The target is a cupin type-2 domain-containing protein from Aquificaceae, with the sequence: MKVNLLKVPFDESRTRHTLAYDSKEARLVVFSMPPGSEVPPHTSPSRVLLYCAKGSGEFLKGKDWIAVEEGDVVACEPLEPHGMKASTPMIVVATIAPAP

The starting design is a helical minibinder of 67 residues: ASLQDFMELYYDIIETNSSSEAKRLLRRMIRLFREAAKNGKVTRQFVTFLYFGLREVAERERERRRQ

This is the structural model for those sequences.
């Protein structure tokens, strides 16, 4: 199966969420974020890798908001708080392993 | 109801600033879950997203009580 993670729905008024892949071993969720939008801090029982596929903003890792730009990956441990803030229109690919 | 639908509701719950909206979205997720159950189509993944939604609303209610 092939999925182009940069060709996902985008809405100027809210973050959109696309389930791009789901299996027992891994889930991919694509966040299409308008500028100024946020995904507030939250946790997962699984490991979460956040990849900035387009744009720029910040990713939360634990207590630290880390500036990110296109190409950056931030890895969060199980139960470690994570979240996102978009400075520009931003596409984030979250890899969640295993799918919880 | 689809896994995409449950996932969207979960993220909408964590992204809203409104406790009343979060509760409304959770009730919608519960309704979708009940419909899936009637049709014999509940999956582990649906249960997991419902749990995440319940957890988020419970955490907001706990936080509100501290204020």
């Amino acid at each position: 199966m092939k999925v182009n993670l940069l060709k996902v729905p985008f809405d100027e008024s809210r973050t959109r969420h696309t389930l791009a892949y789901d299996s027992k071993e891994a889930r991919l969720v694509v966040f299409s974020m308008p500028p100024g939008s946020e995904v507030p801090p939250h946790t997962s029982p699984s490991r979460v890798l956040l990849y900035c596929a387009k744009g720029s903003g910040e990713f939360l890792k634990g207590k630290d908001w880390i500036a990110v730009e296109e190409g950056d990956v931030v890895a969060c441990e199980p139960l470690e708080p994570h979240g996102m803030k978009a400075s520009t229109p931003m596409i984030v690919v979250a890899t969640i392993a295993p799918a919880p | 109801a689809s896994l995409q639908d449950f996932m969207e509701l979960y993220y909408d719950i964590i992204e809203t600033n409104s406790s009343s909206e979060a509760k409304r979205l959770l009730r919608r997720m519960i309704r979708l879950f009940r419909e899936a159950a009637k049709n014999g189509k509940v999956t582990r993944q649906f249960v997991t997203f419902l749990y995440f939604g319940l957890r988020e609303v419970a955490e907001r209610e706990r936080e509100r009580r501290r204020q």

The site spans several strands of the target and the loops beside them. Binder helix 1 lies across target strand residues His17, Leu19, Val29, Phe31 and Val39 and forms salt bridges with target Arg14. Helix 3 meets target Arg27 and the loop residues Thr43, Pro45 and Pro100. All structures and effects described here are computed predictions, and none has been tested by experiment.

## Mutant 1: Glu15Ile/Gln45Arg

The starting sequence serves as the first working design. Its Glu15 hydrogen-bonds to target His17 and rests against Val39, while its Gln45 only grazes target Asp22 and Arg27. Together, Glu15Ile/Gln45Arg is predicted to be harmless but brings no clear gain, and is not kept.

Ile15 lies against target Thr15, His17, Phe31 and Val39. Arg45 forms a salt bridge with target Asp22 and hydrogen-bonds to the backbone of Ala99 and Pro100, though it sits near the like charge of target Arg27. The binder shifts, bringing its Met7 and Tyr11 onto that arginine and its Leu3 off target Leu19 and Asp22. Gains and losses may roughly cancel.

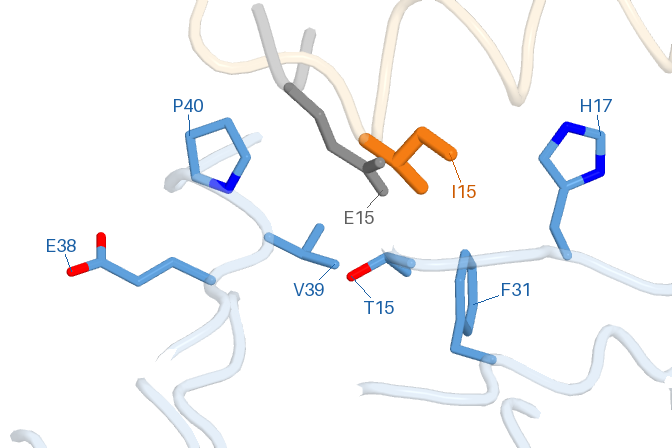
Glu15Ile beside target His17, Phe31 and Val39, with the old side chain gray, the new one orange and target residues blue. In every panel, a dashed line is a polar contact in that particular model; the text counts only contacts that most of the models share.

## Mutant 2: Glu8Gln/Glu15Met/Arg55Asn

Three charged binder residues become neutral. Glu8 pairs with target Arg14, Glu15 hydrogen-bonds to target His17, and Arg55 bonds to the backbone of target Thr43. Predicted affinity falls sharply. The mutant cannot be placed reliably, so its contacts are unknown. Disturbing polar anchors on both helices is a plausible cause, but no single edit can be blamed.

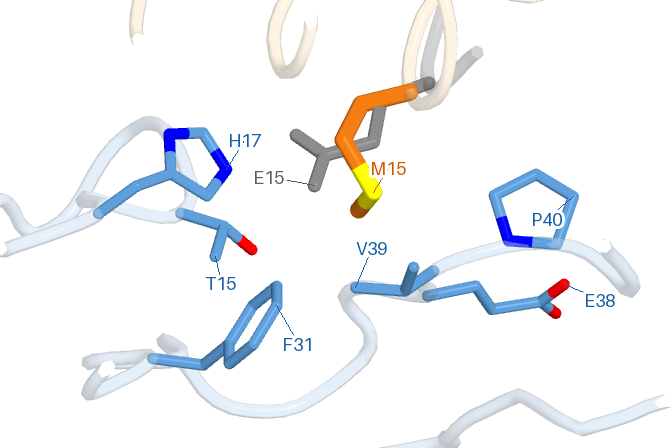
Glu15Met, laid onto the earlier design's pose, near target His17, Phe31 and Val39.

## Mutant 3: Glu8Trp/Tyr11Arg/Ile14Arg

These helix 1 edits replace Glu8, a partner of target Arg14; Tyr11, which lies on target His17 and Phe31; and Ile14, which touches target His42. The combination is predicted to destabilize the complex severely. No dependable binding geometry emerges. Removing an acid and adding two positive charges may suit poorly a surface that already carries arginines, and nonpolar packing is probably lost too.

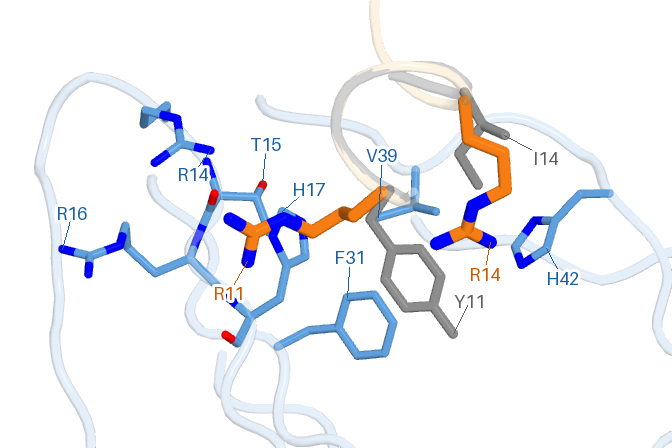
Tyr11Arg and Ile14Arg, laid onto the earlier design's pose, with target Arg14, His17, Phe31 and His42.

## Mutant 4: Gln4Glu/Met7Ala

Binder Gln4, which hydrogen-bonds to the backbone of target His17 and Leu19, becomes glutamate. Met7, which covers target His17, Thr18, Leu19 and Val29, becomes alanine. The pair is predicted to be very harmful, and the binder's position becomes uncertain. Glutamate cannot donate a side-chain hydrogen bond as glutamine does, and alanine fills far less space than methionine, so either edit could be responsible.

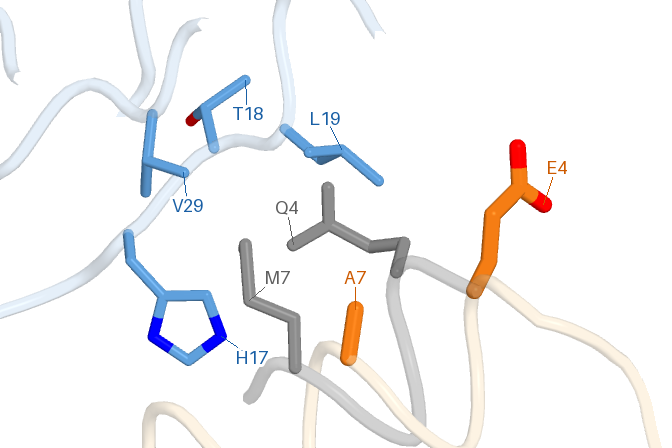
Met7Ala and Gln4Glu next to target His17, Thr18, Leu19 and Val29.

## Mutant 5: Leu3Ile/Glu15Tyr

Isoleucine replaces Leu3, which contacts target Leu19 and Asp22, and tyrosine replaces Glu15 beside target His17 and Val39. The result is a steep fall in predicted affinity. There is no trustworthy pose to explain it, although the loss of the Glu15 hydrogen bond or the bulk of the ring may contribute.

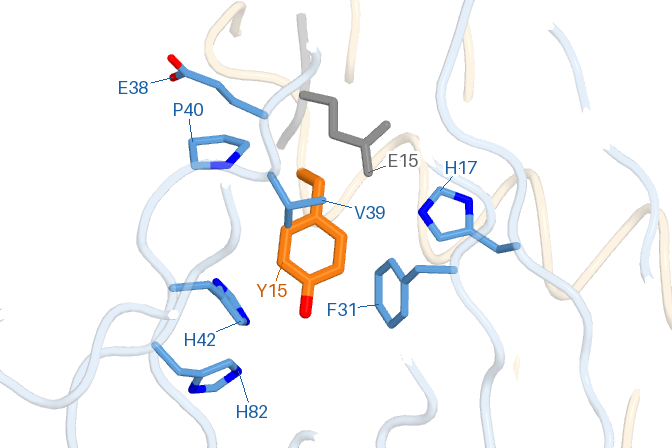
Glu15Tyr among target His17, Phe31, Val39 and His42.

## Mutant 6: Glu15Ile

Glu15Ile now appears alone, removing the carboxylate that bonds to target His17. It is predicted to destabilize the complex greatly, leaving no well-defined pose. Mutant 1 differs only in also carrying Gln45Arg, so that arginine offsets the cost of Ile15, probably by anchoring helix 3 at target Asp22 and the backbone nearby.

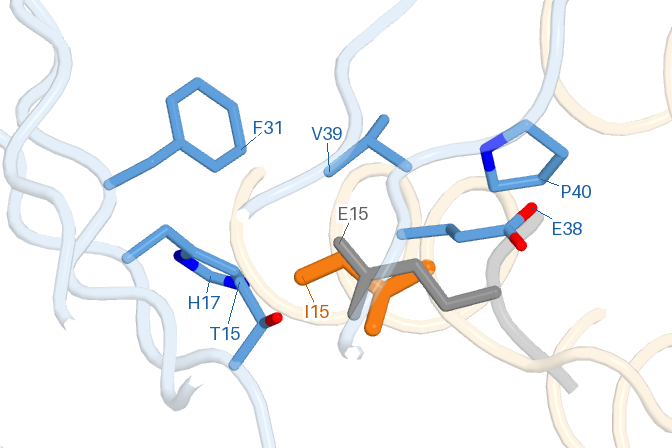
Glu15Ile with target Thr15, His17, Phe31 and Val39.

## Mutant 7: Leu3Arg/Glu15Thr

Here Leu3, against target Leu19 and Asp22, becomes arginine, and Glu15, against target His17 and Val39, becomes threonine. Predicted affinity falls far below that of the working design.

Arg3 reaches target Asp22 and the backbone of Ala99 and Pro100, as Arg45 does in mutant 1, and the binder again shifts. Thr15, however, touches only target Thr15 and Phe31. Binder Gln4 loses its bonds to the target backbone, and Met7 leaves target His17. A salt bridge to Asp22 thus seems insufficient when helix 1 gives up this much.

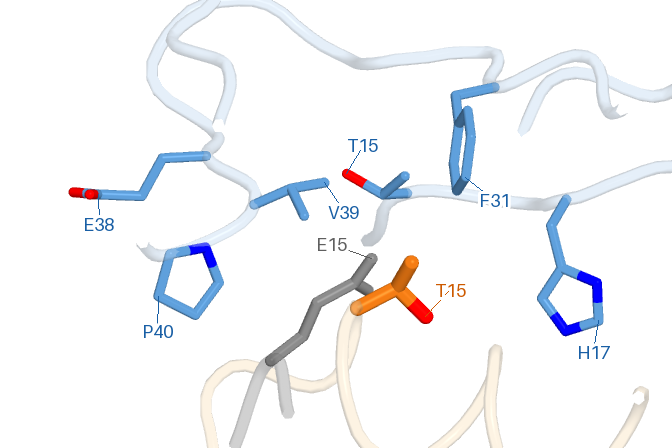
Glu15Thr near target Thr15, His17 and Phe31.

## Mutant 8: Glu15Ile/Gln45Arg/Phe52Leu

The edits of mutant 1 return with leucine in place of Phe52, whose ring rests on target Pro45 and Pro100. Predicted affinity rises, and all three edits enter the working design.

The binder shifts as in mutant 1, with Ile15 on the patch around target Phe31, Arg45 paired with target Asp22, and Tyr11 hydrogen-bonded to target Arg27. Leu52 touches only target Pro45. As the sole difference between the two mutants, Phe52Leu accounts for the gain in this background. The smaller side chain may let helix 3 settle more comfortably, though the contacts do not show why.

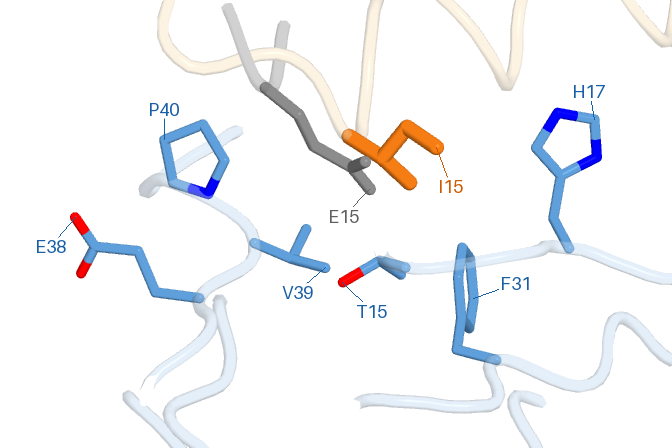
Glu15Ile amid target Thr15, His17, Phe31 and Val39.

## Mutant 9: Asn17Gln/Glu56Val

Asn17, in the binder loop after helix 1, touches target Pro40 and is lengthened to glutamine. Glu56 on helix 3, which merely brushes target Pro41, His42 and Thr43, becomes valine. The pair is predicted to stabilize the complex, and both edits are carried forward.

Gln17 stays on target Pro40, and Val56 settles against target His42. Elsewhere, binder Tyr11 gains contact with target Phe31, and binder Glu59 bonds to the backbone of target Thr43. A compact nonpolar residue may fit this loop better than a loosely engaged acid, but the two edits are not tested apart.

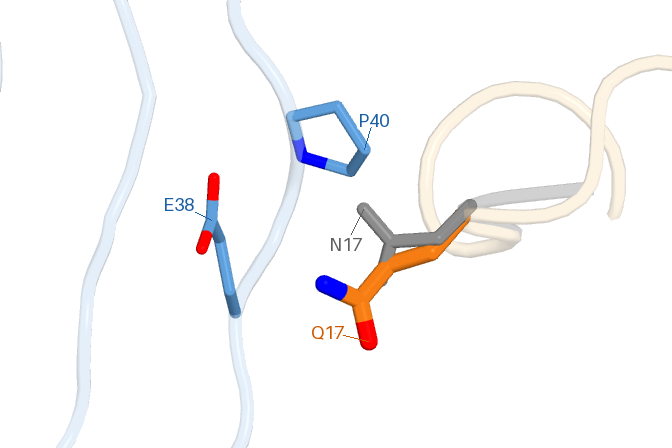
Asn17Gln beside target Glu38 and Pro40.

## Mutant 10: Arg45Lys/Leu52Val

Lysine replaces Arg45, which engages target Asp22 and the Ala99 backbone, and valine replaces Leu52 on target Pro45. These edits are predicted to be strongly harmful. The contacts offer no explanation, since both residues keep their partners and Lys45 also touches target Pro100. Valine is shorter than leucine and branched at the β-carbon, which could impair packing or helix stability.

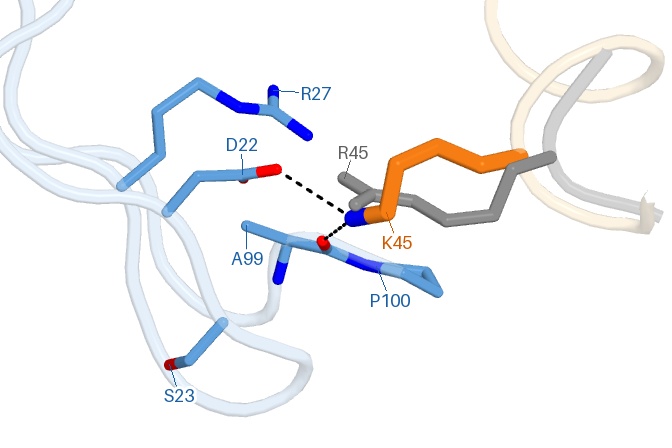
Arg45Lys with target Asp22, Arg27, Ala99 and Pro100.

## Mutant 11: Glu8Asp/Arg45Lys/Leu52Gln

Arg45, the partner of target Asp22, again becomes lysine. Leu52 on target Pro45 becomes glutamine, and Glu8, which now simply rests against target His17, becomes aspartate. Predicted affinity is essentially unchanged, and the working design stands.

Asp8 and Gln52 keep those neighbours, and Lys45 makes the same contacts as in mutant 10. Lysine can therefore be tolerated, which points to valine as the earlier problem, although compensation by Asp8 cannot be excluded.

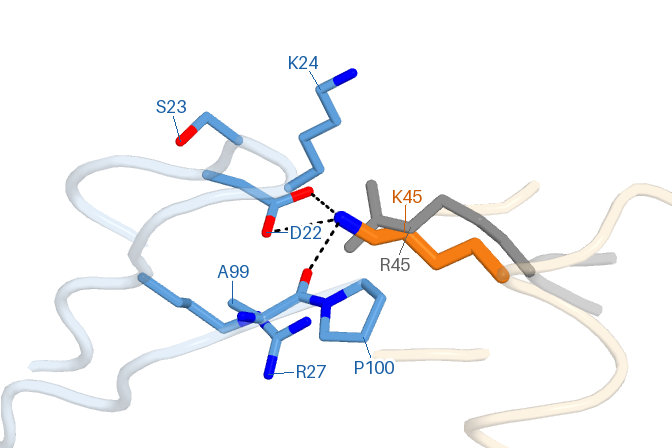
Arg45Lys near target Asp22, Lys24, Arg27 and Pro100.

## Mutant 12: Ile14Leu

Binder Ile14, which leans on target His42, is exchanged for its isomer leucine. The edit is predicted to destabilize the complex and is dropped. Leu14 still touches the same histidine, so the difference may lie in shape, with isoleucine's branching fitting the ring more closely.

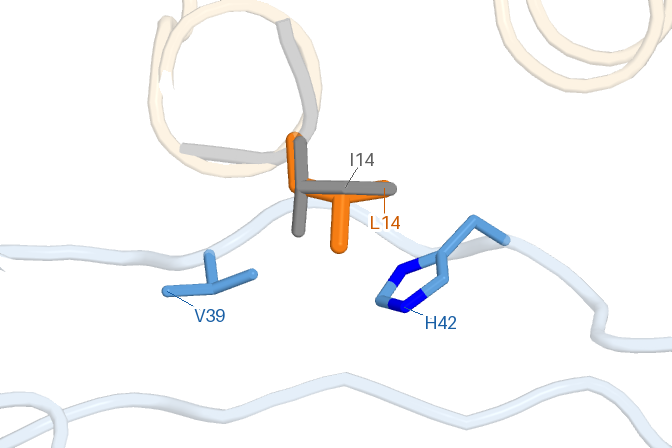
Ile14Leu next to target Val39 and His42.

## Mutant 13: Met7Ile

In the working design, Met7 spans target Leu19 and Arg27. Its replacement by isoleucine is predicted to be harmless, without enough benefit to be kept. Ile7 holds target Leu19 but loses Arg27, while binder Glu8 gains a hydrogen bond to target His17. These changes may balance, suggesting that another sizeable hydrophobic residue can serve here.

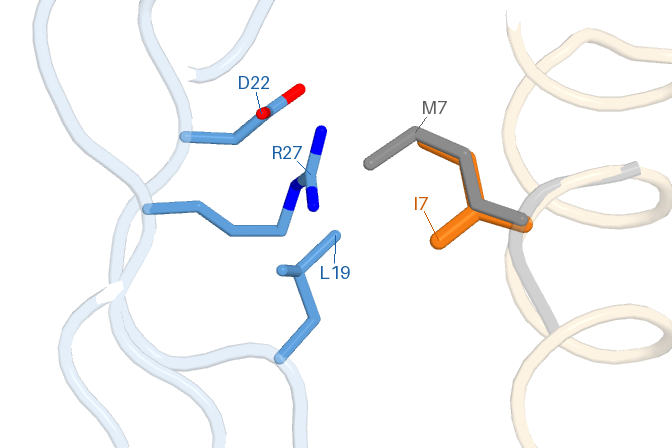
Met7Ile with target Leu19, Asp22 and Arg27.

## Mutant 14: Gln17Tyr

Tyrosine takes the place of binder Gln17, which lies against target Pro40. Predicted affinity falls, so glutamine stays. Tyr17 keeps the proline contact and adds packing and a hydrogen bond with target Glu38, but binder Ile15 loses target Val39. The ring may gain its peripheral bond at the expense of more valuable nonpolar packing.

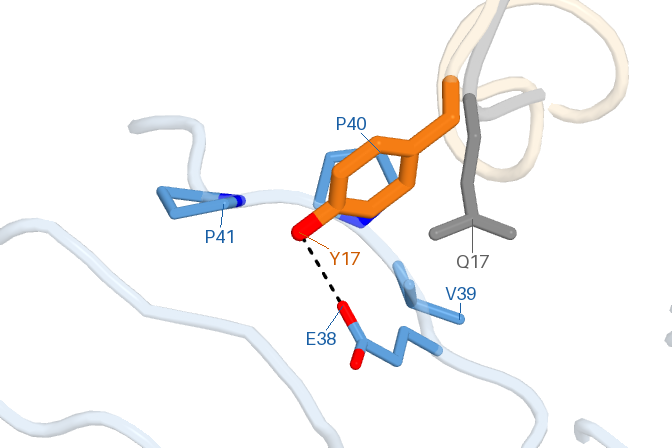
Gln17Tyr alongside target Glu38, Val39 and Pro40.

## Mutant 15: Lys23Gln/Arg60Ala

Lys23 on binder helix 2, which has no lasting contact with the target, becomes glutamine. Arg60, which lies on target Pro40 and hydrogen-bonds to its backbone, becomes alanine. The pair is predicted to be harmful. Neither new residue engages the target, and binder Val56 loses target His42. Removal of Arg60 is the likelier cause, though an indirect effect of Lys23Gln remains possible.

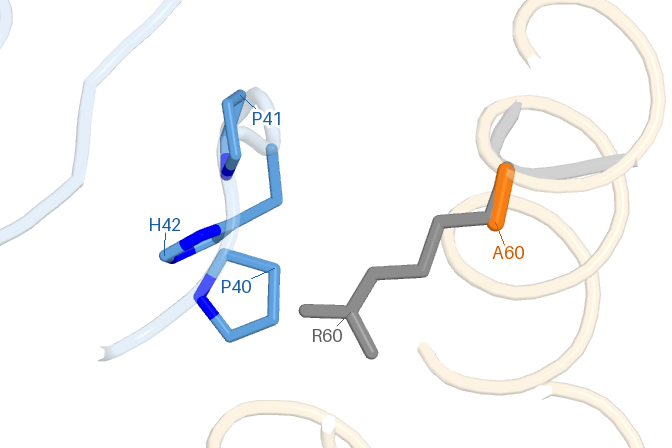
Arg60Ala near target Pro40, Pro41 and His42.

## Mutant 16: Leu3Thr

Binder Leu3, no longer in steady contact with the target, becomes threonine. This edit is predicted to be helpful and joins the working design. Thr3 also stays clear of the target. On helix 3, Arg45 moves its hydrogen bond from the backbone of target Ala99 to that of Pro100, and Leu52 gains contact with the same proline. The benefit appears indirect, perhaps because a polar residue better suits an exposed position.

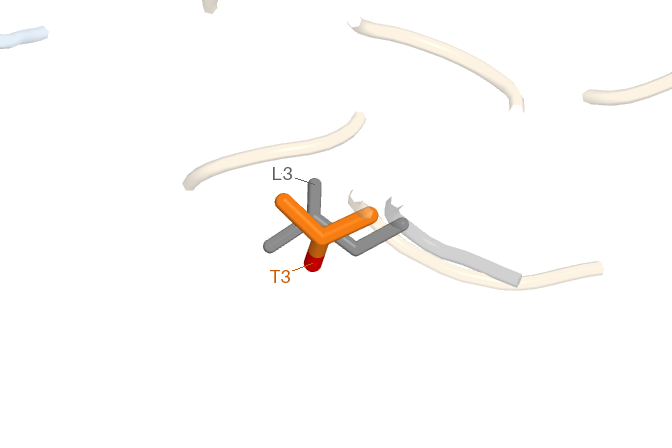
Leu3Thr, with no target residue close enough to be drawn.

## The resulting design

Mutant 16 is the best design overall, carrying Leu3Thr/Glu15Ile/Asn17Gln/Gln45Arg/Phe52Leu/Glu56Val. Its predicted affinity is far above that of the start, and its interface is modelled with confidence.

Its sequence is: ASTQDFMELYYDIIITQSSSEAKRLLRRMIRLFREAAKNGKVTRRFVTFLYLGLRVVAERERERRRQ

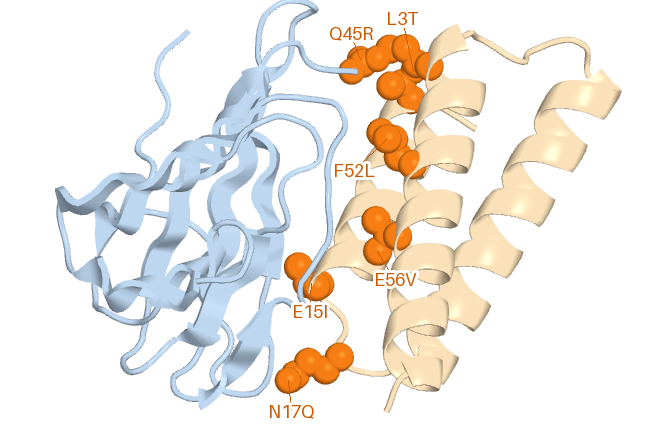
The whole final complex, with the target pale blue, the binder pale orange and side chains that differ from the start as orange spheres.

On helix 1, the predictions favor a largely hydrophobic face. Position 7 takes methionine or isoleucine against target Leu19, Tyr11 covers target His17, Arg27, Val29 and Phe31, and position 14 prefers isoleucine to leucine on target His42. Ile15 fits against target Phe31 and Val39, but is tolerated only in designs with arginine or lysine at position 45 to pair with target Asp22. Once position 3 leaves the interface, threonine is favored there over leucine.

Along the target loops, the predictions favor moderately sized side chains flanked by hydrogen bonds. Binder Leu52 sits on target Pro45 and Pro100, while Val56 and Gln17, favored as a pair, meet target His42 and Pro40 respectively. Binder Arg55 and Glu59 bond to target Thr43, and Arg60 to the backbone of target Pro40.

The predictions disfavor tyrosine at binder position 17 and the replacement of Glu15 without a positive residue at position 45. Less certainly, because they appear only alongside other edits, alanine at 7 or 60, arginine at 11 or 14, and valine at 52 are also best avoided.